# Substitutions in a nanobody against an Actinomycetes carrier domain-containing protein

Target, a carrier domain-containing protein from Actinomycetes (possibly a single domain of it): MGTSTENASVEQQLLSFLEERTKTPWTPDRDLFADGGLSSLFAMELVVHLESTYDIMVAGPDLQLTNFRTVNAMVAMVDRLRQAAGE

Starting nanobody, numbered sequentially rather than by an antibody scheme: EVQLVESGGGLVQPGGSLRLSCAASGVTLIILRTGWFRQAPGKGREFVATHTKFGSYDRTNYADSVKGRFTISRDNAGNSVYLQMNSLRAEDTAVYYCLFGLVDLGPDLRSYEYWGQGTQVTVSS

Predicted starting complex, target first:
């Protein structure tokens, strides 16, 4: 794996991060917070992780649990915020 | 009720320095983020600097236009944030607003953003 192929998708990167931190495999549509799953404290860890990894700012209307419930939701938010920052 | 009071603005010559302060009262939630934004006449609000602190995470971010000249800092005991502005230029002229971003870690993640009323910084010879 060379440096020119650092383009693992945001989805793949987030799934790897979650597996490392929780010691549990995740799917892109699995709810992180359902049934006594991860806490809102972990959602804040996700906020800081996403900001540092993708050079975005998650603030205001985006800082809500629905944007972090699934990897799919986070990917959609990250893609939107990266496009806005690139403008 | 959260209230923010900015101070430290004023008129300064190019190359000079100012230190802005923003003190928060009534804060009962976790302060996730503090920061400074500015707005020049006829322009939109522009990001200047933020400090995000949560657990062991501690990160500052700066707009490219101010890197190396401005420094954000925070007094945890007093719920105050500061912006040290050095090597000021005419283009730094703006109203500067402080931001406190608070979070509530209940069953639903809730966030609240509080903005100061602004303090004028004018850089002119």
């Amino acid at each position: 794996m060379g440096t020119s192929t650092e383009n693992a998708s945001v989805e793949q990167q987030l799934l790897s991060f979650l597996e490392e931190r929780t010691k549990t495999p995740w799917t892109p549509d699995r709810d992180l917070f359902a049934d006594g799953g991860l806490s809102s404290l972990f959602a804040m860890e996700l906020v800081v992780h996403l900001e540092s990894t993708y050079d975005i700012m998650v603030a205001g209307p985006d800082l809500q649990l629905t944007n972090f419930r699934t990897v799919n939701a986070m990917v959609a938010m990250v893609d939107r915020l990266r496009q806005a920052a690139g403008e | 009720e959260v209230q923010l009071v900015e101070s430290g603005g004023g008129l300064v010559q190019p190359g000079g320095s100012l230190r802005l302060s923003c003190a928060a009262s009534g804060v009962t939630l976790i302060i996730l983020r503090t920061g400074w934004f500015r707005q020049a006449p006829g322009k939109g609000r522009e990001f200047v600097a933020t400090h995000t602190k949560f657990g062991s995470y501690d990160r500052t971010n700066y707009a490219d236009s101010v890197k190396g000249r401005f420094t954000i800092s925070r007094d945890n005991a007093g719920n105050s944030v500061y912006l040290q502005m050095n090597s000021l230029r005419a283009e730094d002229t703006a109203v500067y607003y402080c931001l406190f971003g608070l979070v509530d870690l209940g069953p639903d993640l809730r966030s609240y953003e509080y903005w100061g009323q602004g303090t004028q910084v004018t850089v002119s010879s």

All structures and outcomes below were computed with a structural model and remain unverified by experiment.

## p.Tyr57Ile

With p.Tyr57Ile in the binder's CDR2, the modelled interaction got weaker. Tyr57 had rested against Val48 and Ser52 on a target helix, whereas the isoleucine design could not be placed reliably on the target. A shorter, branched side chain may not cover that surface as a flat ring does. The starting nanobody remained the current lead.

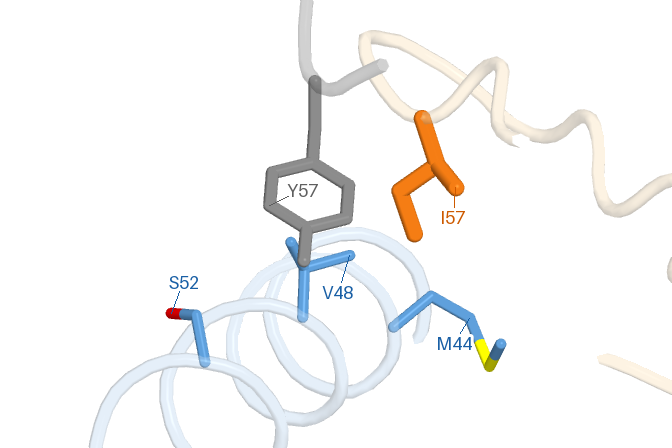
The p.Tyr57Ile substitution beside target Met44, Val48 and Ser52, with the old side chain in gray, the new one in orange and target residues in blue. Each close-up shows one of several predicted models, with close polar atoms joined by dashes; the text counts only contacts that most of the models share.

## p.Leu109Val

The CDR3 substitution p.Leu109Val was a predicted loss and was dropped. Binder Leu109 had nestled among target Met44, Leu63, Gln64 and Leu65, and no dependable binding mode emerged with valine. Both residues are hydrophobic, so the likely problem was reach: valine is one carbon shorter and branches closer to the backbone.

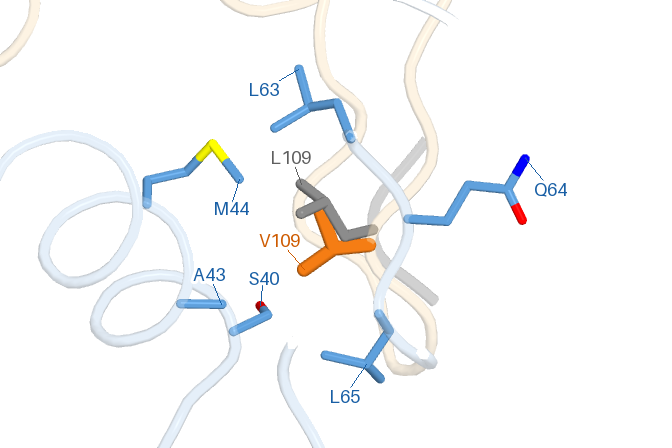
The p.Leu109Val substitution among target Ser40, Ala43, Met44, Leu63, Gln64 and Leu65.

## p.Arg33Thr

By the model, p.Arg33Thr in CDR1 made the nanobody less likely to bind. Arg33 had formed a salt bridge with target Glu51, lain against Met57 and hydrogen-bonded to the backbone of Val58. The threonine design had no trustworthy placement, plausibly because a short, neutral residue offers neither the charge nor the span. Arginine stayed.

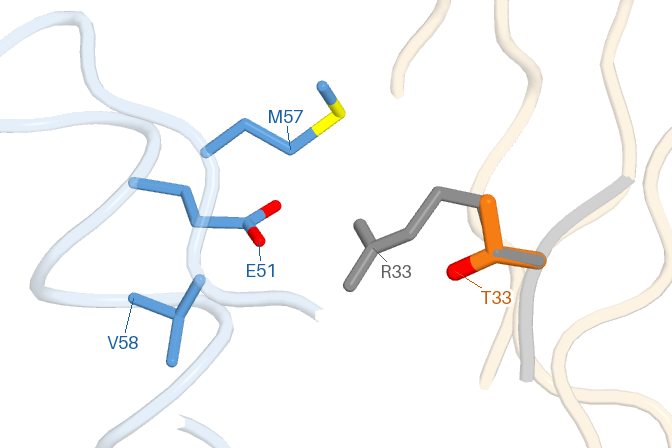
The p.Arg33Thr variant laid onto the earlier design's pose, with target Glu51, Met57 and Val58.

## p.Ser111Gly

A predicted gain came from p.Ser111Gly in CDR3, and this design became the current lead. Ser111 had touched target Leu63 and hydrogen-bonded to its backbone. Glycine bonded to the same residue, main chain to main chain. Nearby, binder Leu109 exchanged its contacts with target Gln64 and Leu65 for one with Phe68. Removing the side chain may have let the loop settle closer and seat Leu109 in more hydrophobic surroundings.

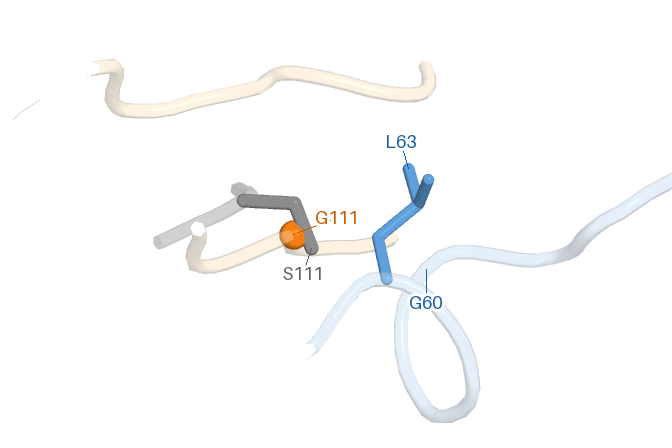
The p.Ser111Gly substitution near target Gly60 and Leu63.

## p.Phe54Ile

In CDR2, p.Phe54Ile was expected to hurt binding and was not kept. In the current lead, Phe54 lay across target Leu41, Met44 and Val48, a hydrophobic stripe along one helix face. Isoleucine left the position of the nanobody uncertain. As at binder position 57, the breadth of a ring seemed to offer something that a smaller aliphatic group did not.

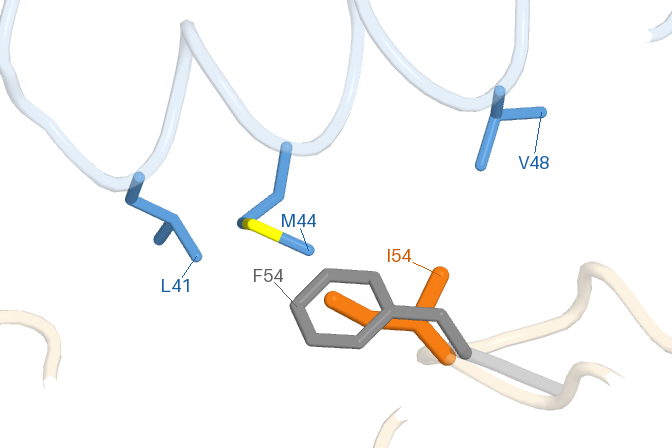
The p.Phe54Ile substitution beside target Leu41, Met44 and Val48.

## p.Gly101Leu

The modelled interaction got stronger with p.Gly101Leu in CDR3. Gly101 had made no consistent contact with the target, while leucine reached target Gly60 and Leu63. It probably filled empty space and buried nonpolar surface, helped by Gly60 having no side chain in the way. This design, which also carried Gly111, took over as the current lead.

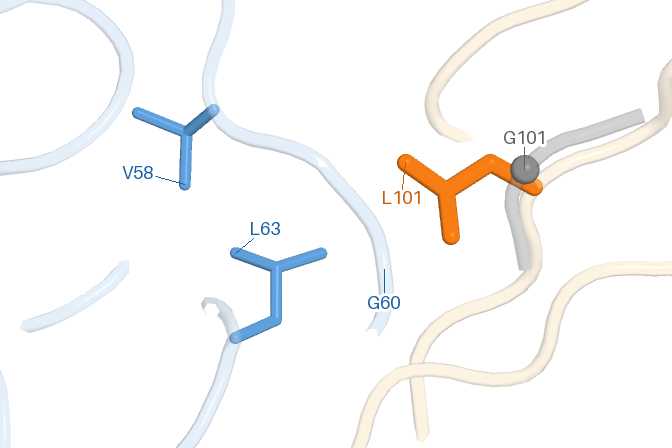
The p.Gly101Leu substitution near target Val58, Gly60 and Leu63.

## p.Arg33Lys

The CDR1 substitution p.Arg33Lys brought a predicted loss, so the current lead stood. Lysine preserved the salt bridge to target Glu51 but gave up the contact with Met57 and the hydrogen bond to the Val58 backbone. Together with the threonine result, this suggested that charge was only part of the job. Arginine's flat guanidinium group can donate hydrogen bonds in several directions while lying against a neighbour.

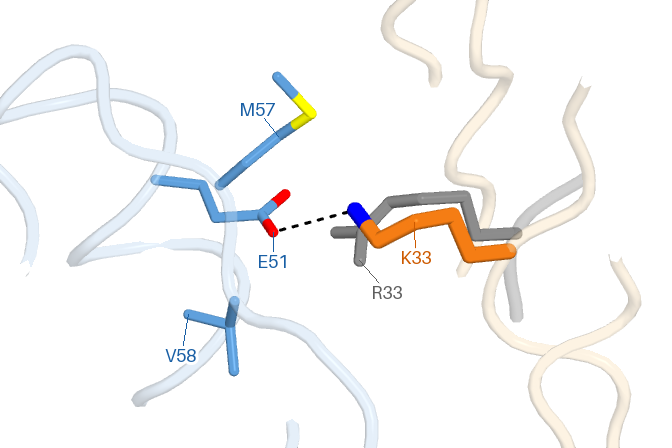
The p.Arg33Lys substitution with target Glu51, Met57 and Val58.

## p.Arg110Asp

Predicted binding was essentially unchanged by p.Arg110Asp in CDR3. Arginine and aspartate both only grazed target Leu63, although binder Leu105 picked up a contact with target Ser40. Tolerance of a charge reversal suggested that this side chain faced mostly solvent. The current lead kept Arg110.

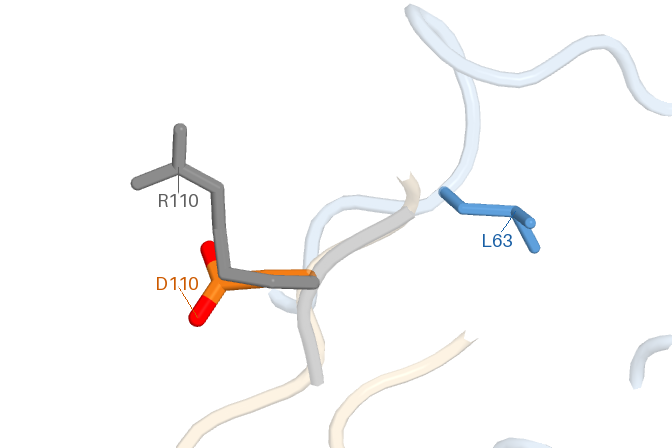
The p.Arg110Asp substitution near target Leu63.

## p.Leu32Tyr

With p.Leu32Tyr in CDR1, the nanobody was more likely to bind, by the model, and the design became the current lead. Leu32 had touched only target Met44. Tyrosine kept that contact, extended along Val47, Val48 and Glu51, and hydrogen-bonded to Glu51. Elsewhere, binder Phe54 regained contact with target Val48, and binder Leu105 met Ser40. A nonpolar ring with a polar tip seemed well matched to a hydrophobic patch ending in a carboxylate.

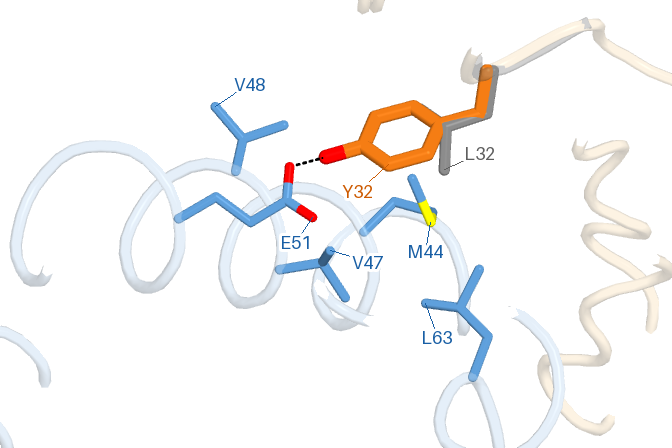
The p.Leu32Tyr substitution among target Met44, Val47, Val48, Glu51 and Leu63.

## p.Gly106Trp

The CDR3 substitution p.Gly106Trp made little predicted difference and was not adopted. The backbone of Gly106 had hydrogen-bonded to target Ser40, whereas tryptophan found no lasting contact. Binder Leu109 lost touch with target Leu63 but gained a backbone-to-backbone hydrogen bond with Leu65. These changes may have offset each other, with the large ring itself adding nothing to the interface.

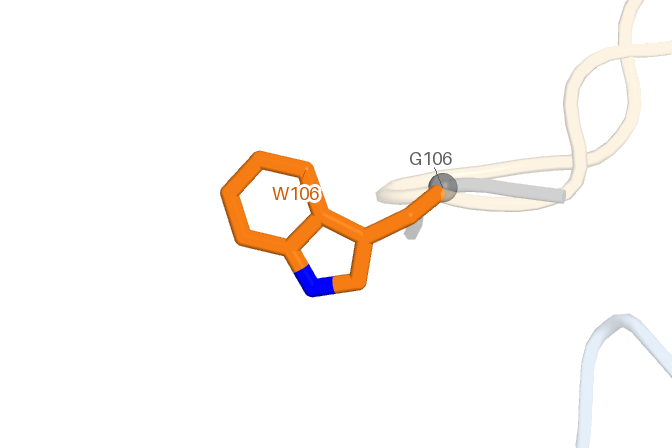
The p.Gly106Trp substitution, with no target residue close enough to be drawn.

## p.Tyr32Asp

A large predicted loss followed p.Tyr32Asp in CDR1, and tyrosine was retained. Tyr32 had covered target Met44, Val47, Val48 and Glu51, but the model could not settle on an arrangement for the aspartate design. Aspartate would leave the hydrophobic patch poorly covered and bring a negative charge near Glu51, both likely costs.

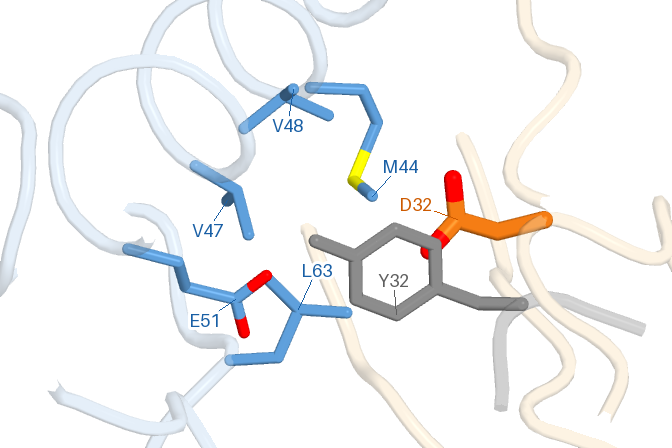
The p.Tyr32Asp substitution with target Met44, Val47, Val48, Glu51 and Leu63.

## p.Tyr32Lys

At the same position, p.Tyr32Lys was expected to hurt binding greatly and was set aside. Tyrosine's contacts along the target helix gave way to an unresolved binding mode. Lysine might in principle pair with target Glu51, but binder Arg33 already did so. Since both charge signs fared much worse, the mostly nonpolar site seemed to favor an uncharged occupant.

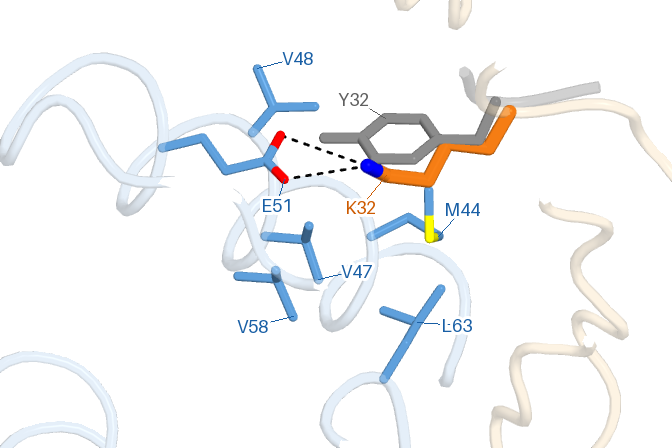
The p.Tyr32Lys substitution with target Met44, Val47, Val48, Glu51, Val58 and Leu63.

## p.Tyr32Trp

The modelled interaction became much weaker with p.Tyr32Trp, leaving the current lead in place. Tryptophan still touched target Met44 and Val47 and reached Leu63, but lost Val48 and Glu51, including the hydrogen bond. Binder Arg33 and Thr50 both parted from target Met57, and Arg33 lost its bond to the Val58 backbone. A new main-chain hydrogen bond between binder Leu109 and target Leu65 did not compensate. The wider ring probably displaced its neighbours, so shape appeared to matter as well as hydrophobicity.

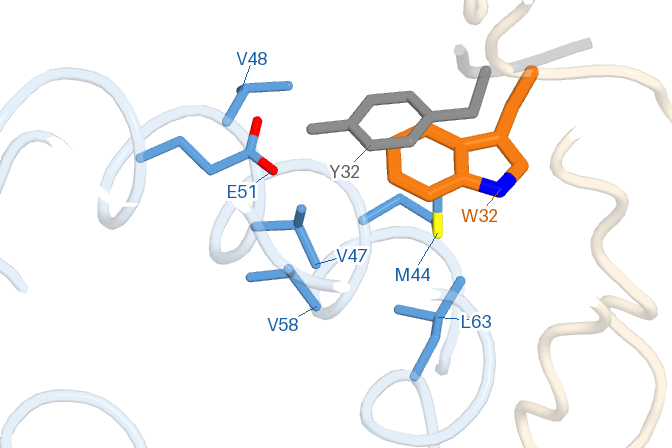
The p.Tyr32Trp substitution with target Met44, Val47, Val48, Glu51, Val58 and Leu63.

## p.Leu105Val

By the model, p.Leu105Val in CDR3 left the nanobody about as likely to bind. Leu105 had touched target Ser40, Leu41 and Met44 and made a backbone hydrogen bond to Ser40, while valine retained only Leu41. The contacts do not explain why this cost so little. Leucine stayed in the current lead.

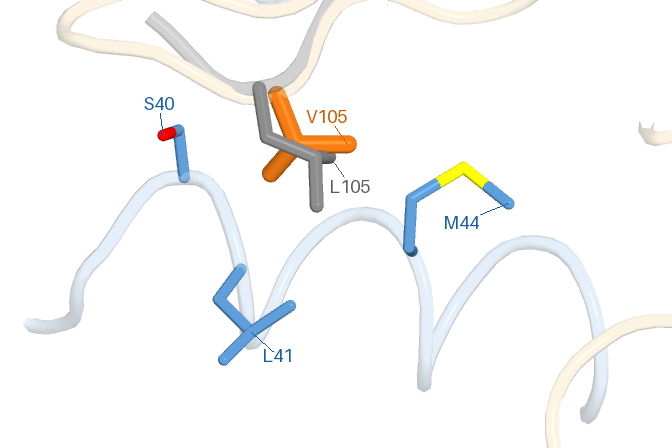
The p.Leu105Val substitution beside target Ser40, Leu41 and Met44.

## p.Arg110Gly

Removing a CDR3 side chain with p.Arg110Gly had no clear effect on the modelled interaction, and the substitution was not carried forward. Glycine, like arginine, merely brushed target Leu63. This agreed with the aspartate design: the side chain at binder position 110 appeared to contribute little.

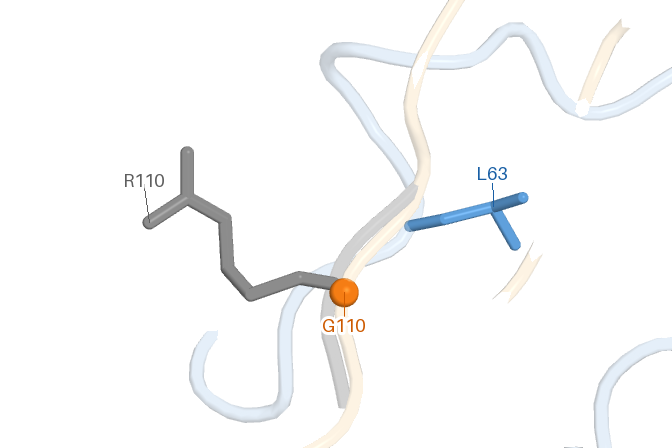
The p.Arg110Gly substitution near target Leu63.

## p.Thr50Tyr

In CDR2, p.Thr50Tyr produced a predicted loss and was dropped. Tyrosine touched target Met57 just as threonine had, but the salt bridge between binder Arg59 and target Asp55 disappeared. The ring gained no new partner and may have crowded this part of the interface.

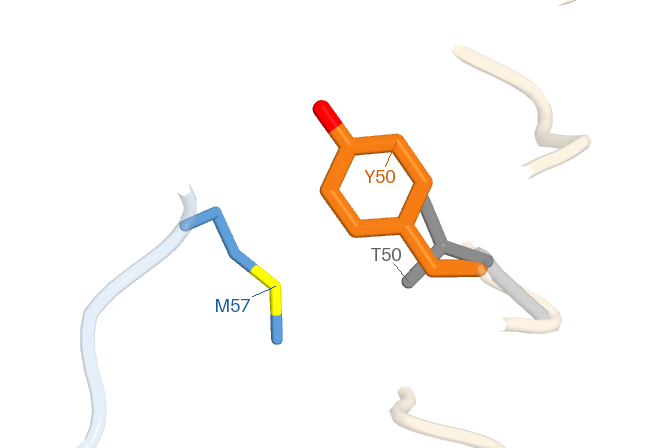
The p.Thr50Tyr substitution beside target Met57.

## The final design

The best design combined p.Leu32Tyr/p.Gly101Leu/p.Ser111Gly. By the model, it was far more likely to bind than the starting nanobody, though its predicted interface was only moderately certain.

Final sequence: EVQLVESGGGLVQPGGSLRLSCAASGVTLIIYRTGWFRQAPGKGREFVATHTKFGSYDRTNYADSVKGRFTISRDNAGNSVYLQMNSLRAEDTAVYYCLFLLVDLGPDLRGYEYWGQGTQVTVSS

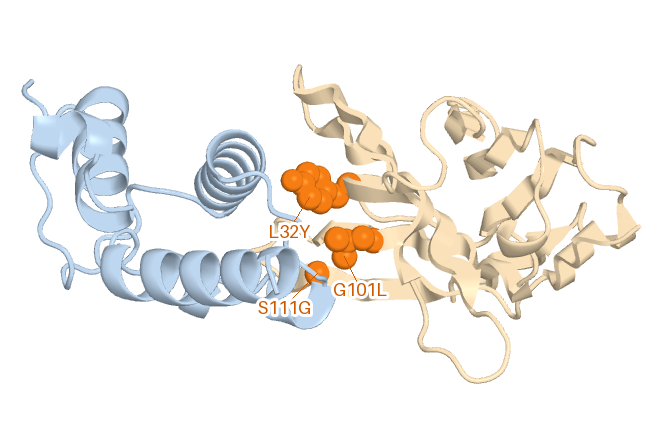
The whole final complex, with the target in pale blue, the binder in pale orange and the side chains that differ from the start as orange spheres.

## What this target wants from a binder

The predictions favored aromatic cover for the target helix bearing Leu41, Met44, Val47 and Val48, supplied by binder Tyr32, Phe54 and Tyr57. Tyrosine suited position 32 best of the residues tried, covering the patch while hydrogen-bonding to target Glu51. Beside it, the model preferred Arg33, which linked target Glu51, Met57 and the Val58 backbone. A compact Thr50 was also favored, and left the salt bridge from binder Arg59 to target Asp55 intact.

In CDR3, the predictions favored leucine at 101 against target Gly60 and Leu63, leucine at 109 reaching toward Met44 and Phe68, and glycine at 111 for a backbone bond to Leu63. Binder positions 105, 106 and 110 tolerated the substitutions tried without a predicted gain.

The changes to avoid, by the model, were charge or tryptophan at binder position 32, lysine or threonine at 33, a bulky ring at 50, and shorter branched side chains at 54, 57 or 109.